The target is a Bacteroides protein known as large polyvalent protein-associated domain-containing protein, possibly just one domain of it.

Target sequence: MNKMTKNNIAMINREPGFRYRLLSRLQSDCDYYLGNGNRCKKHLWAGDEQEQINLMIELHNSFGPDKKPEWLTMDEILEYRNKMVATT

Starting nanobody (VHH), numbered sequentially along the chain: QVKLEESGGGLVQAGGSLRLSCAASGSLSSDDDLGWFRQAPGKEREFVADIRLDTGPTYYADSVKGRFTIYRDNYKNTVYLQMNSLKPEDTAVYYCNAFQKEGVALYWGQGTQVTVSS

Folding the sequences together gives this model.
């Protein structure tokens, strides 16, 4: 991520429990968006597909290698990006 | 403010079932979440399940998918975690959690112990 917003900086500086919880919410919003949410971006935490993915990447990167959530990999986040942001 | 009170923990044999309850009091909106995390001794607190309060989308950690079900009672402002096919690996303190989008506020309960014996 080349440019980080003030909001994202605030989020990644929160305590680990908060960051895990926010990341789990961001993922669940993506699953809903791609499934029964019918690609409605208003259901996304960030309200925007690219901003949603950017925050997920930044949160995931904020954890050291041995502290990454076991339930979400960077590859999975990038797959969400492929499905959500690459629209024509 | 949101206050959370868990109940329903206990000792159960492997293969057994348990239902946890979380009573929420205070101001929650439809864009907020209720959910469950757990923490085993010496480990980080890990996500288990959540439910979004609007239309009720539910989400589960892979380790509990198919075994645990989260659901709510709109009339009681209560969230439940039905835990089936319990394994010793499920032994942990289970924490109810409220994630309030407005103001980006996170609330935790005190936790309820779940112990699964082999």
């Amino acid at each position: 991520m080349n440019k980080m917003t003030k909001n994202n900086i605030a989020m990644i500086n929160r305590e680990p429990g908060f960051r895990y919880r926010l990341l789990s919410r961001l993922q669940s919003d993506c699953d809903y968006y791609l499934g029964n949410g019918n690609r409605c971006k208003k259901h996304l935490w960030a309200g925007d597909e690219q901003e949603q993915i950017n925050l997920m990447i930044e949160l995931h990167n904020s954890f050291g290698p041995d502290k990454k959530p076991e339930w979400l990999t960077m590859d999975e986040i990038l797959e969400y990006r492929n499905k959500m942001v690459a629209t024509t | 403010q949101v206050k959370l009170e868990e109940s329903g923990g206990g000792l159960v044999q492997a293969g057994g079932s348990l239902r946890l309850s979380c009573a929420a009091s205070g101001s929650l909106s439809s864009d907020d979440d209720l959910g469950w995390f757990r923490q085993a001794p010496g480990k980080e607190r890990e996500f288990v399940a959540d439910i979004r309060l609007d239309t009720g989308p539910t989400y589960y950690a892979d380790s509990v998918k198919g075994r645990f079900t989260i659901y709510r009672d709109n009339y009681k402002n209560t969230v439940y975690l039905q835990m089936n096919s319990l394994k010793p690996e499920d032994t942990a303190v289970y924490y109810c959690n409220a994630f309030q989008k407005e103001g980006v506020a996170l609330y935790w309960g005190q936790g309820t112990q779940v112990t699964v014996s082999s």

Every structure and every change in binding described here comes from computation, not from measurement.

Is predicted binding to the target preserved in the R52K/F99S/L106F variant?

Result: No, it is reduced, and the starting design remains the current lead. The edits shorten a positive side chain in CDR2 and, in CDR3, remove one aromatic ring and add another. Neither design settles into a reliable position on the target, so contacts cannot explain the drop.

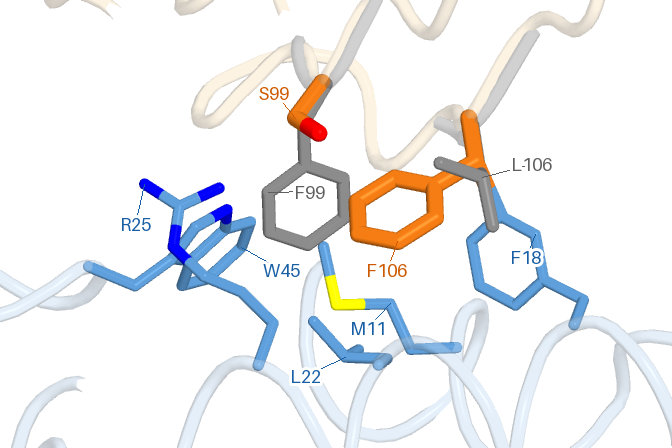
Binder edits L106F and F99S near target Phe18, Leu22 and Trp45, with the old binder laid onto the new pose, old side chains gray, new ones orange and target residues blue. Throughout, dashed lines are the polar contacts of just the one model drawn; the text goes by what most predictions agree on, which may be fewer bonds.

Would the L106V variant be expected to bind better or worse than the current lead?

Result: Neither; about the same, and the edit is not kept. The smaller valine in CDR3 rests against target Phe18 and Arg21. With no trustworthy placement for the original leucine, we cannot say whether that contact is new.

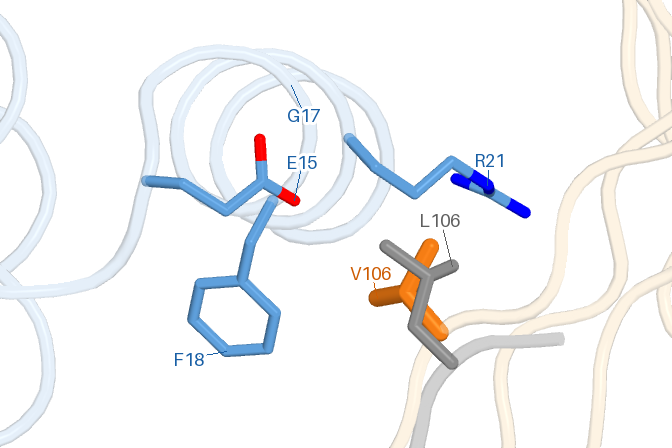
The binder's L106V edit beside target Phe18 and Arg21.

Is predicted binding worse or better with R52M?

Result: Worse, so the current lead stays. Methionine keeps a long side chain in CDR2 but gives up arginine's charge and hydrogen-bond donors. These may matter, though both complexes are too uncertain to show it.

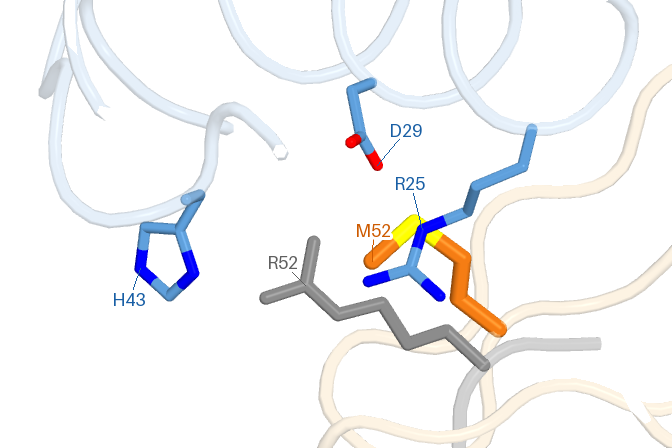
The binder's R52M edit with target Arg25, Asp29 and His43.

Does the F99Y variant preserve predicted binding?

Result: No, it is reduced, and the edit is dropped. Tyrosine adds only a hydroxyl to this CDR3 ring. Burying an unpartnered hydroxyl can be costly, but without a dependable pose for either design, that is only a guess.

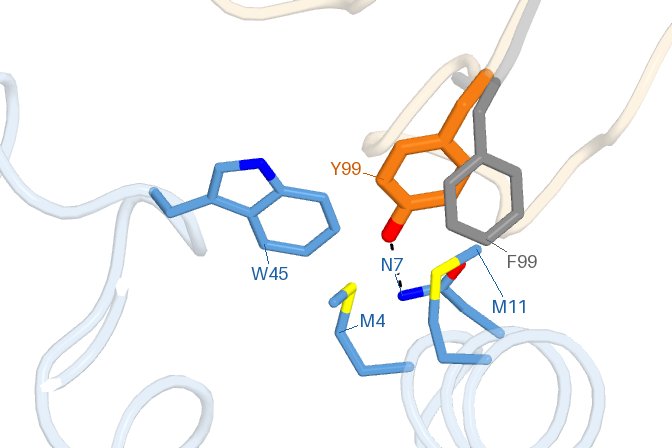
The binder's F99Y edit near target Met11 and Trp45, with the old binder laid onto the new pose.

Would R52N/N97E/F99W be expected to bind better or worse than the current lead?

Result: Worse, and we keep the starting design. CDR2 loses a positive charge, while CDR3 gains a negative charge and a larger ring. The binder's placement is still unresolved, and no one edit can be singled out.

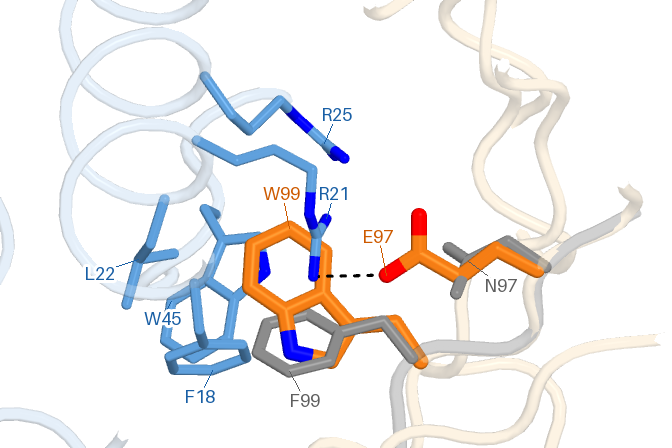
Binder edits F99W and N97E near target Arg21, Arg25 and Trp45, with the old binder laid onto the new pose.

Is predicted binding worse or better with P57Y?

Result: Far better, and this design becomes the current lead. With proline at this CDR2 position, the complex is ill defined. With tyrosine it takes shape: the new side chain lies against Asp31 and Tyr32 on a target helix and hydrogen-bonds to Asp31. A broad ring with a polar tip plausibly suits this pairing of an acid and an aromatic. Removing proline's backbone constraint may also help.

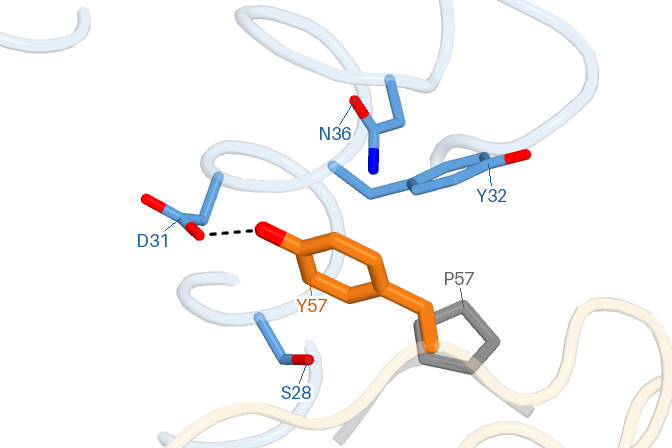
The binder's P57Y edit beside target Asp31 and Tyr32.

Is predicted binding preserved in the V104L variant?

Result: No, it is greatly reduced, and the current lead stands. Like valine, leucine in CDR3 touches the target's hydrophobic Met11, Phe18 and Trp45, and it adds a backbone hydrogen bond to target Arg14. Elsewhere, binder Asp50 gains a salt bridge to target Arg21, but framework Phe37 loses its contacts with target Tyr20, Ser24 and Trp71. In this setting, the longer side chain may shift the binder at the framework's expense.

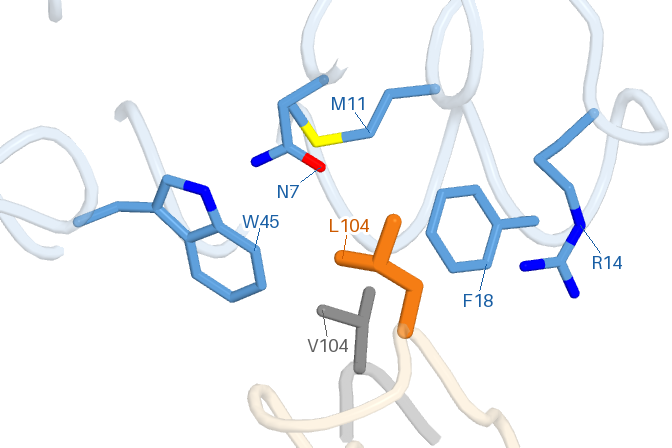
The binder's V104L edit among target Met11, Arg14, Phe18 and Trp45.

With Tyr57 now in place, would L106V be expected to bind better or worse than the current lead?

Result: Far worse, so it is set aside. Leucine and valine both meet target Phe18 and Arg21, and the differences lie elsewhere. Binder Tyr57 lets go of target Asp31, and binder Tyr59 trades its hydrogen bond to target Tyr80 for one to Asp31. The Asp50 salt bridge and the backbone bond from binder position 104 appear again. An edit that looked neutral earlier now seems to unsettle CDR2 from a distance.

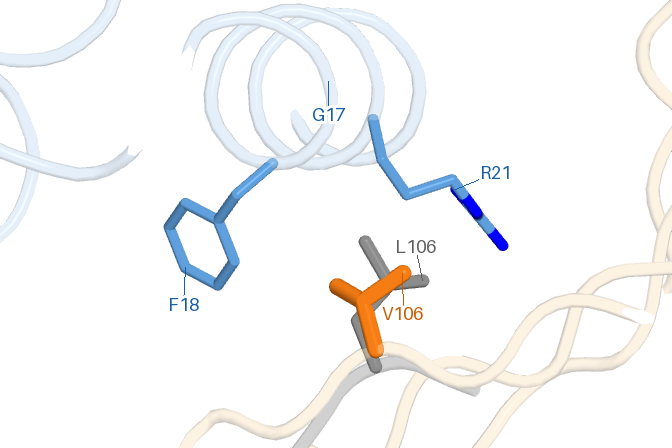
The binder's L106V edit next to target Gly17, Phe18 and Arg21.

Is predicted binding worse or better with V104N?

Result: Far worse, and the edit is not kept. Asparagine still meets target Met11 and Phe18 and gains the backbone bond to Arg14, but loses valine's contact with Trp45. A polar amide probably suits this greasy patch poorly. Among other shifts, binder Tyr57 and Asp50 lose their hydrogen bonds to target Asp31 and Ser28, respectively.

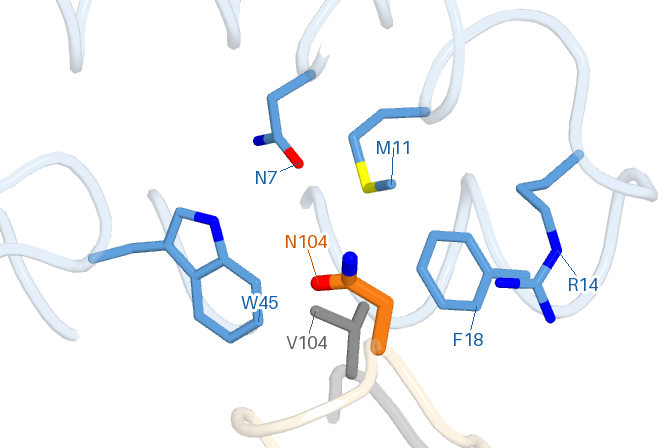
The binder's V104N edit among target Met11, Arg14, Phe18 and Trp45.

Does the F99L/V104L/L106V variant preserve predicted binding?

Result: It preserves and improves it, and all three edits enter the current lead. Leu99 keeps phenylalanine's contacts with target Arg21, Leu22, Arg25 and Trp45. Leu104 sits against target Met11 and Trp45, with the backbone bond to Arg14. Both give up target Phe18 in this model, while Val106 stays against Phe18 and Arg21. In the framework, Lys43 and Trp108 gain contact with target Glu70 and Gly17, respectively.

Recall that V104L and L106V each fared far worse alone. Perhaps the three side chains share a limited space, so that shrinking two accommodates a longer third. F99L has not been tried alone, so the credit belongs to the combination.

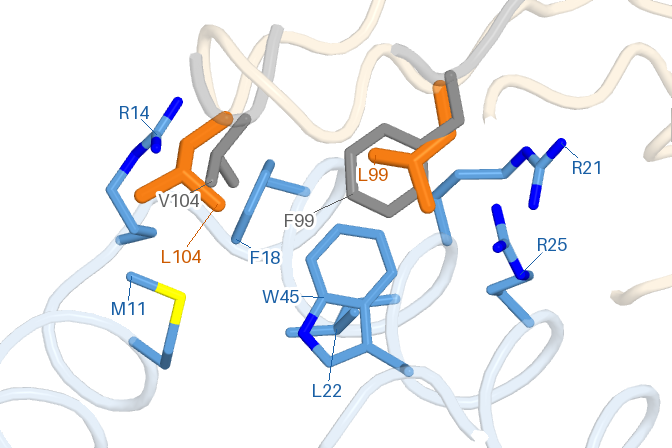
Binder edits F99L and V104L with target Met11, Phe18, Leu22, Arg25 and Trp45.

Would the S30G variant be expected to bind better or worse than the current lead?

Result: Far worse, so serine stays. Neither residue makes lasting contact with the target from this CDR1 position, so local contacts offer no explanation. Glycine may loosen the loop. Farther off, binder Lys43 and Glu44 lose their packing with target Glu70 and Tyr20, and binder Asp50 swaps its hydrogen bond to target Ser28 for the salt bridge to Arg21.

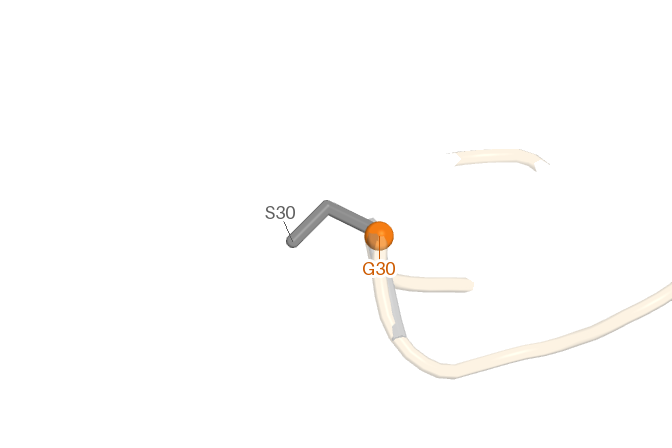
The binder's S30G edit, with no target residue near enough to be drawn.

Is predicted binding worse or better with Y59W?

Result: Far worse, and the current lead is unchanged. Both rings lie against target Gln27, Ser28 and Asp31, but tyrosine also hydrogen-bonds to target Gln27 and Tyr80. Tryptophan bonds to Asp31 instead, and neighbouring binder Tyr57 loses its own bond to that residue. The two CDR2 tyrosines seem to work best with separate partners.

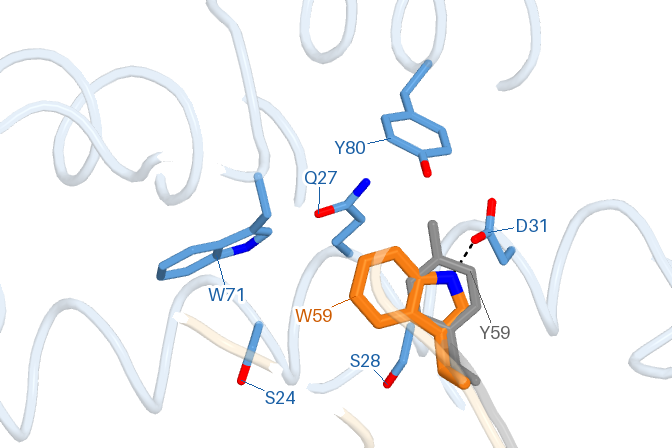
The binder's Y59W edit with target Gln27, Ser28, Asp31 and Tyr80.

Is predicted binding preserved in the K101W variant?

Result: No, it is greatly reduced, and lysine is retained. This CDR3 lysine lies along target Trp45 and hydrogen-bonds to its backbone. With tryptophan, the binder can no longer be placed reliably. A bulky ring probably cannot reproduce the reach of a slender chain ending in an amine.

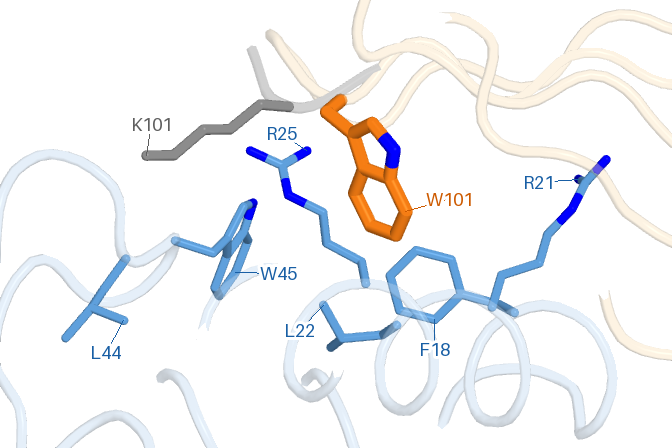
The binder's K101W edit near target Leu44 and Trp45.

Would D32E/Y57N/L99V be expected to bind better or worse than the current lead?

Result: Far worse, and none of the edits is kept. In the current lead, binder Asp32 only grazes target Arg25, Tyr57 holds target Asp31 and Tyr32, and Leu99 nestles by target Leu22 and Trp45. The variant has no well-defined pose. Shrinking two well-packed side chains is a plausible cause, but this design cannot separate the effects.

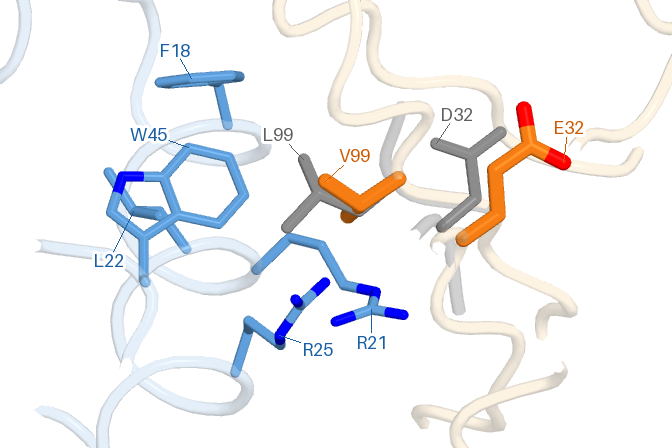
Binder edits L99V and D32E near target Leu22, Arg25 and Trp45, with the variant laid onto the earlier design's pose.

Is predicted binding worse or better with Y57N alone?

Result: Far worse, so tyrosine stays. Asparagine still touches target Tyr32 but loses both the packing and the hydrogen bond with Asp31, probably because it is too short. Binder Phe37 and Lys43 also slip from target Trp71 and Glu70. Binder Asp50 again trades target Ser28 for Arg21, a reminder that a new salt bridge need not signal a better design.

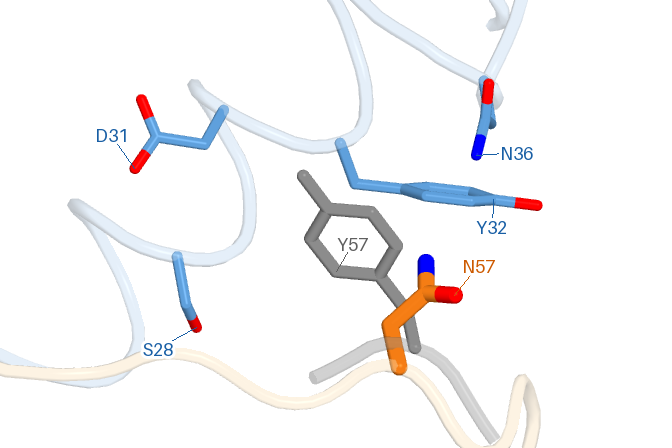
The binder's Y57N edit beside target Asp31 and Tyr32.

Does the Y57K variant preserve predicted binding?

Result: No, it is greatly reduced, and the current lead holds. Lysine could in principle pair with target Asp31, yet it touches only Tyr32. The same Phe37 and Lys43 contacts go, along with binder Arg52's hydrogen bond to the backbone of target His43. Length and charge apparently cannot replace tyrosine's ring and hydroxyl.

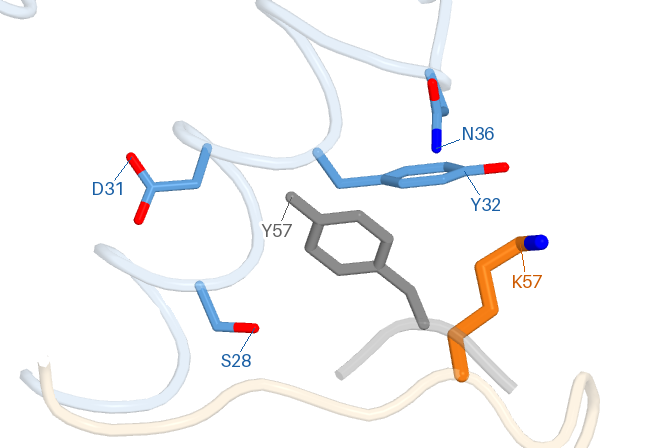
The binder's Y57K edit beside target Asp31 and Tyr32.

Would the L34M variant be expected to bind better or worse than the current lead?

Result: Better, and it becomes the current lead. Leucine and methionine alike only brush target Arg21 from CDR1. Adjacent binder Asp33 gains packing against target Arg25, while binder Lys43 loses its packing with target Glu70. Methionine may seat the loop more comfortably, but the contacts do not settle this, since the same Asp33 contact also appears with Y57N and Y57K.

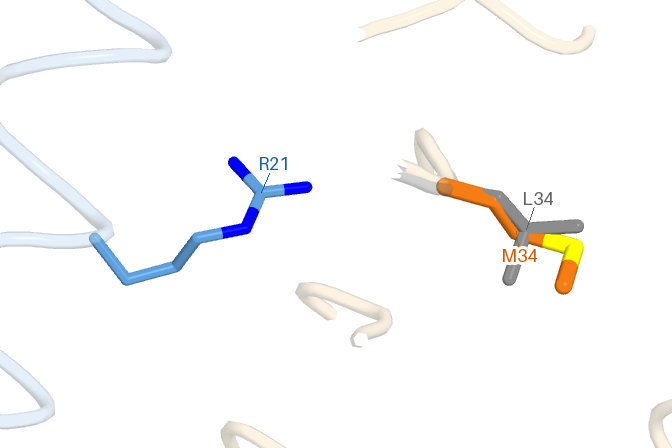
The binder's L34M edit near target Arg21.

The best design overall carries L34M/P57Y/F99L/V104L/L106V. It is predicted to bind far better than the starting nanobody, with a confidently modelled interface.

Final sequence: QVKLEESGGGLVQAGGSLRLSCAASGSLSSDDDMGWFRQAPGKEREFVADIRLDTGYTYYADSVKGRFTIYRDNYKNTVYLQMNSLKPEDTAVYYCNALQKEGLAVYWGQGTQVTVSS

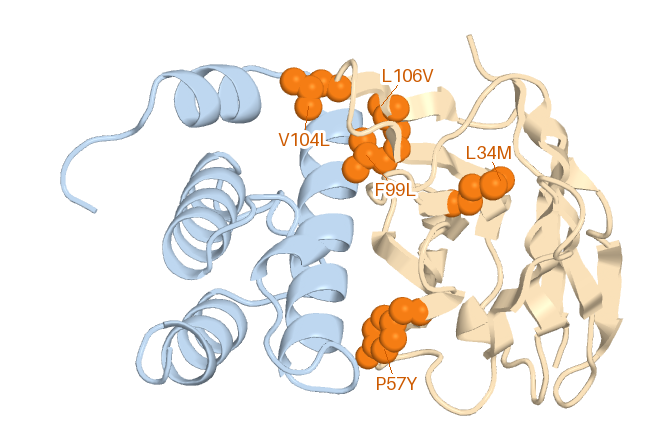
The whole final complex, with the target pale blue, the binder pale orange and the side chains that differ from the start as orange spheres.

So what does this target want from a binder? In CDR2, the predictions favor tyrosine at both 57 and 59: the first against target Asp31 and Tyr32, the second hydrogen-bonded to target Gln27 and Tyr80. In CDR3, they favor Leu99, Leu104 and Val106 as a set, covering the hydrophobic patch of target Met11, Phe18, Leu22 and Trp45, with a slender Lys101 reaching the backbone of Trp45.

Polar and framework contacts complete the modelled interface, though most were never edited individually. Binder Asp33 forms salt bridges with target Arg21 and Arg25, binder Arg52 pairs with target Asp29, and binder Asp50 and Asn97 hydrogen-bond to target Ser28 and Arg21, respectively. Framework Phe37 and Phe47 lie against target Ser24 and Trp71, while framework Lys43 and Glu44 pair with target Glu70 and Lys67. In CDR1, serine at 30 and methionine at 34 are favored despite little or no direct contact.

The predictions argue against asparagine or lysine at 57, tryptophan at 59 or 101, asparagine at 104 and glycine at 30. They also argue against introducing Leu104 or Val106 alone, and against gaining a local bond at the cost of the CDR2 and framework contacts.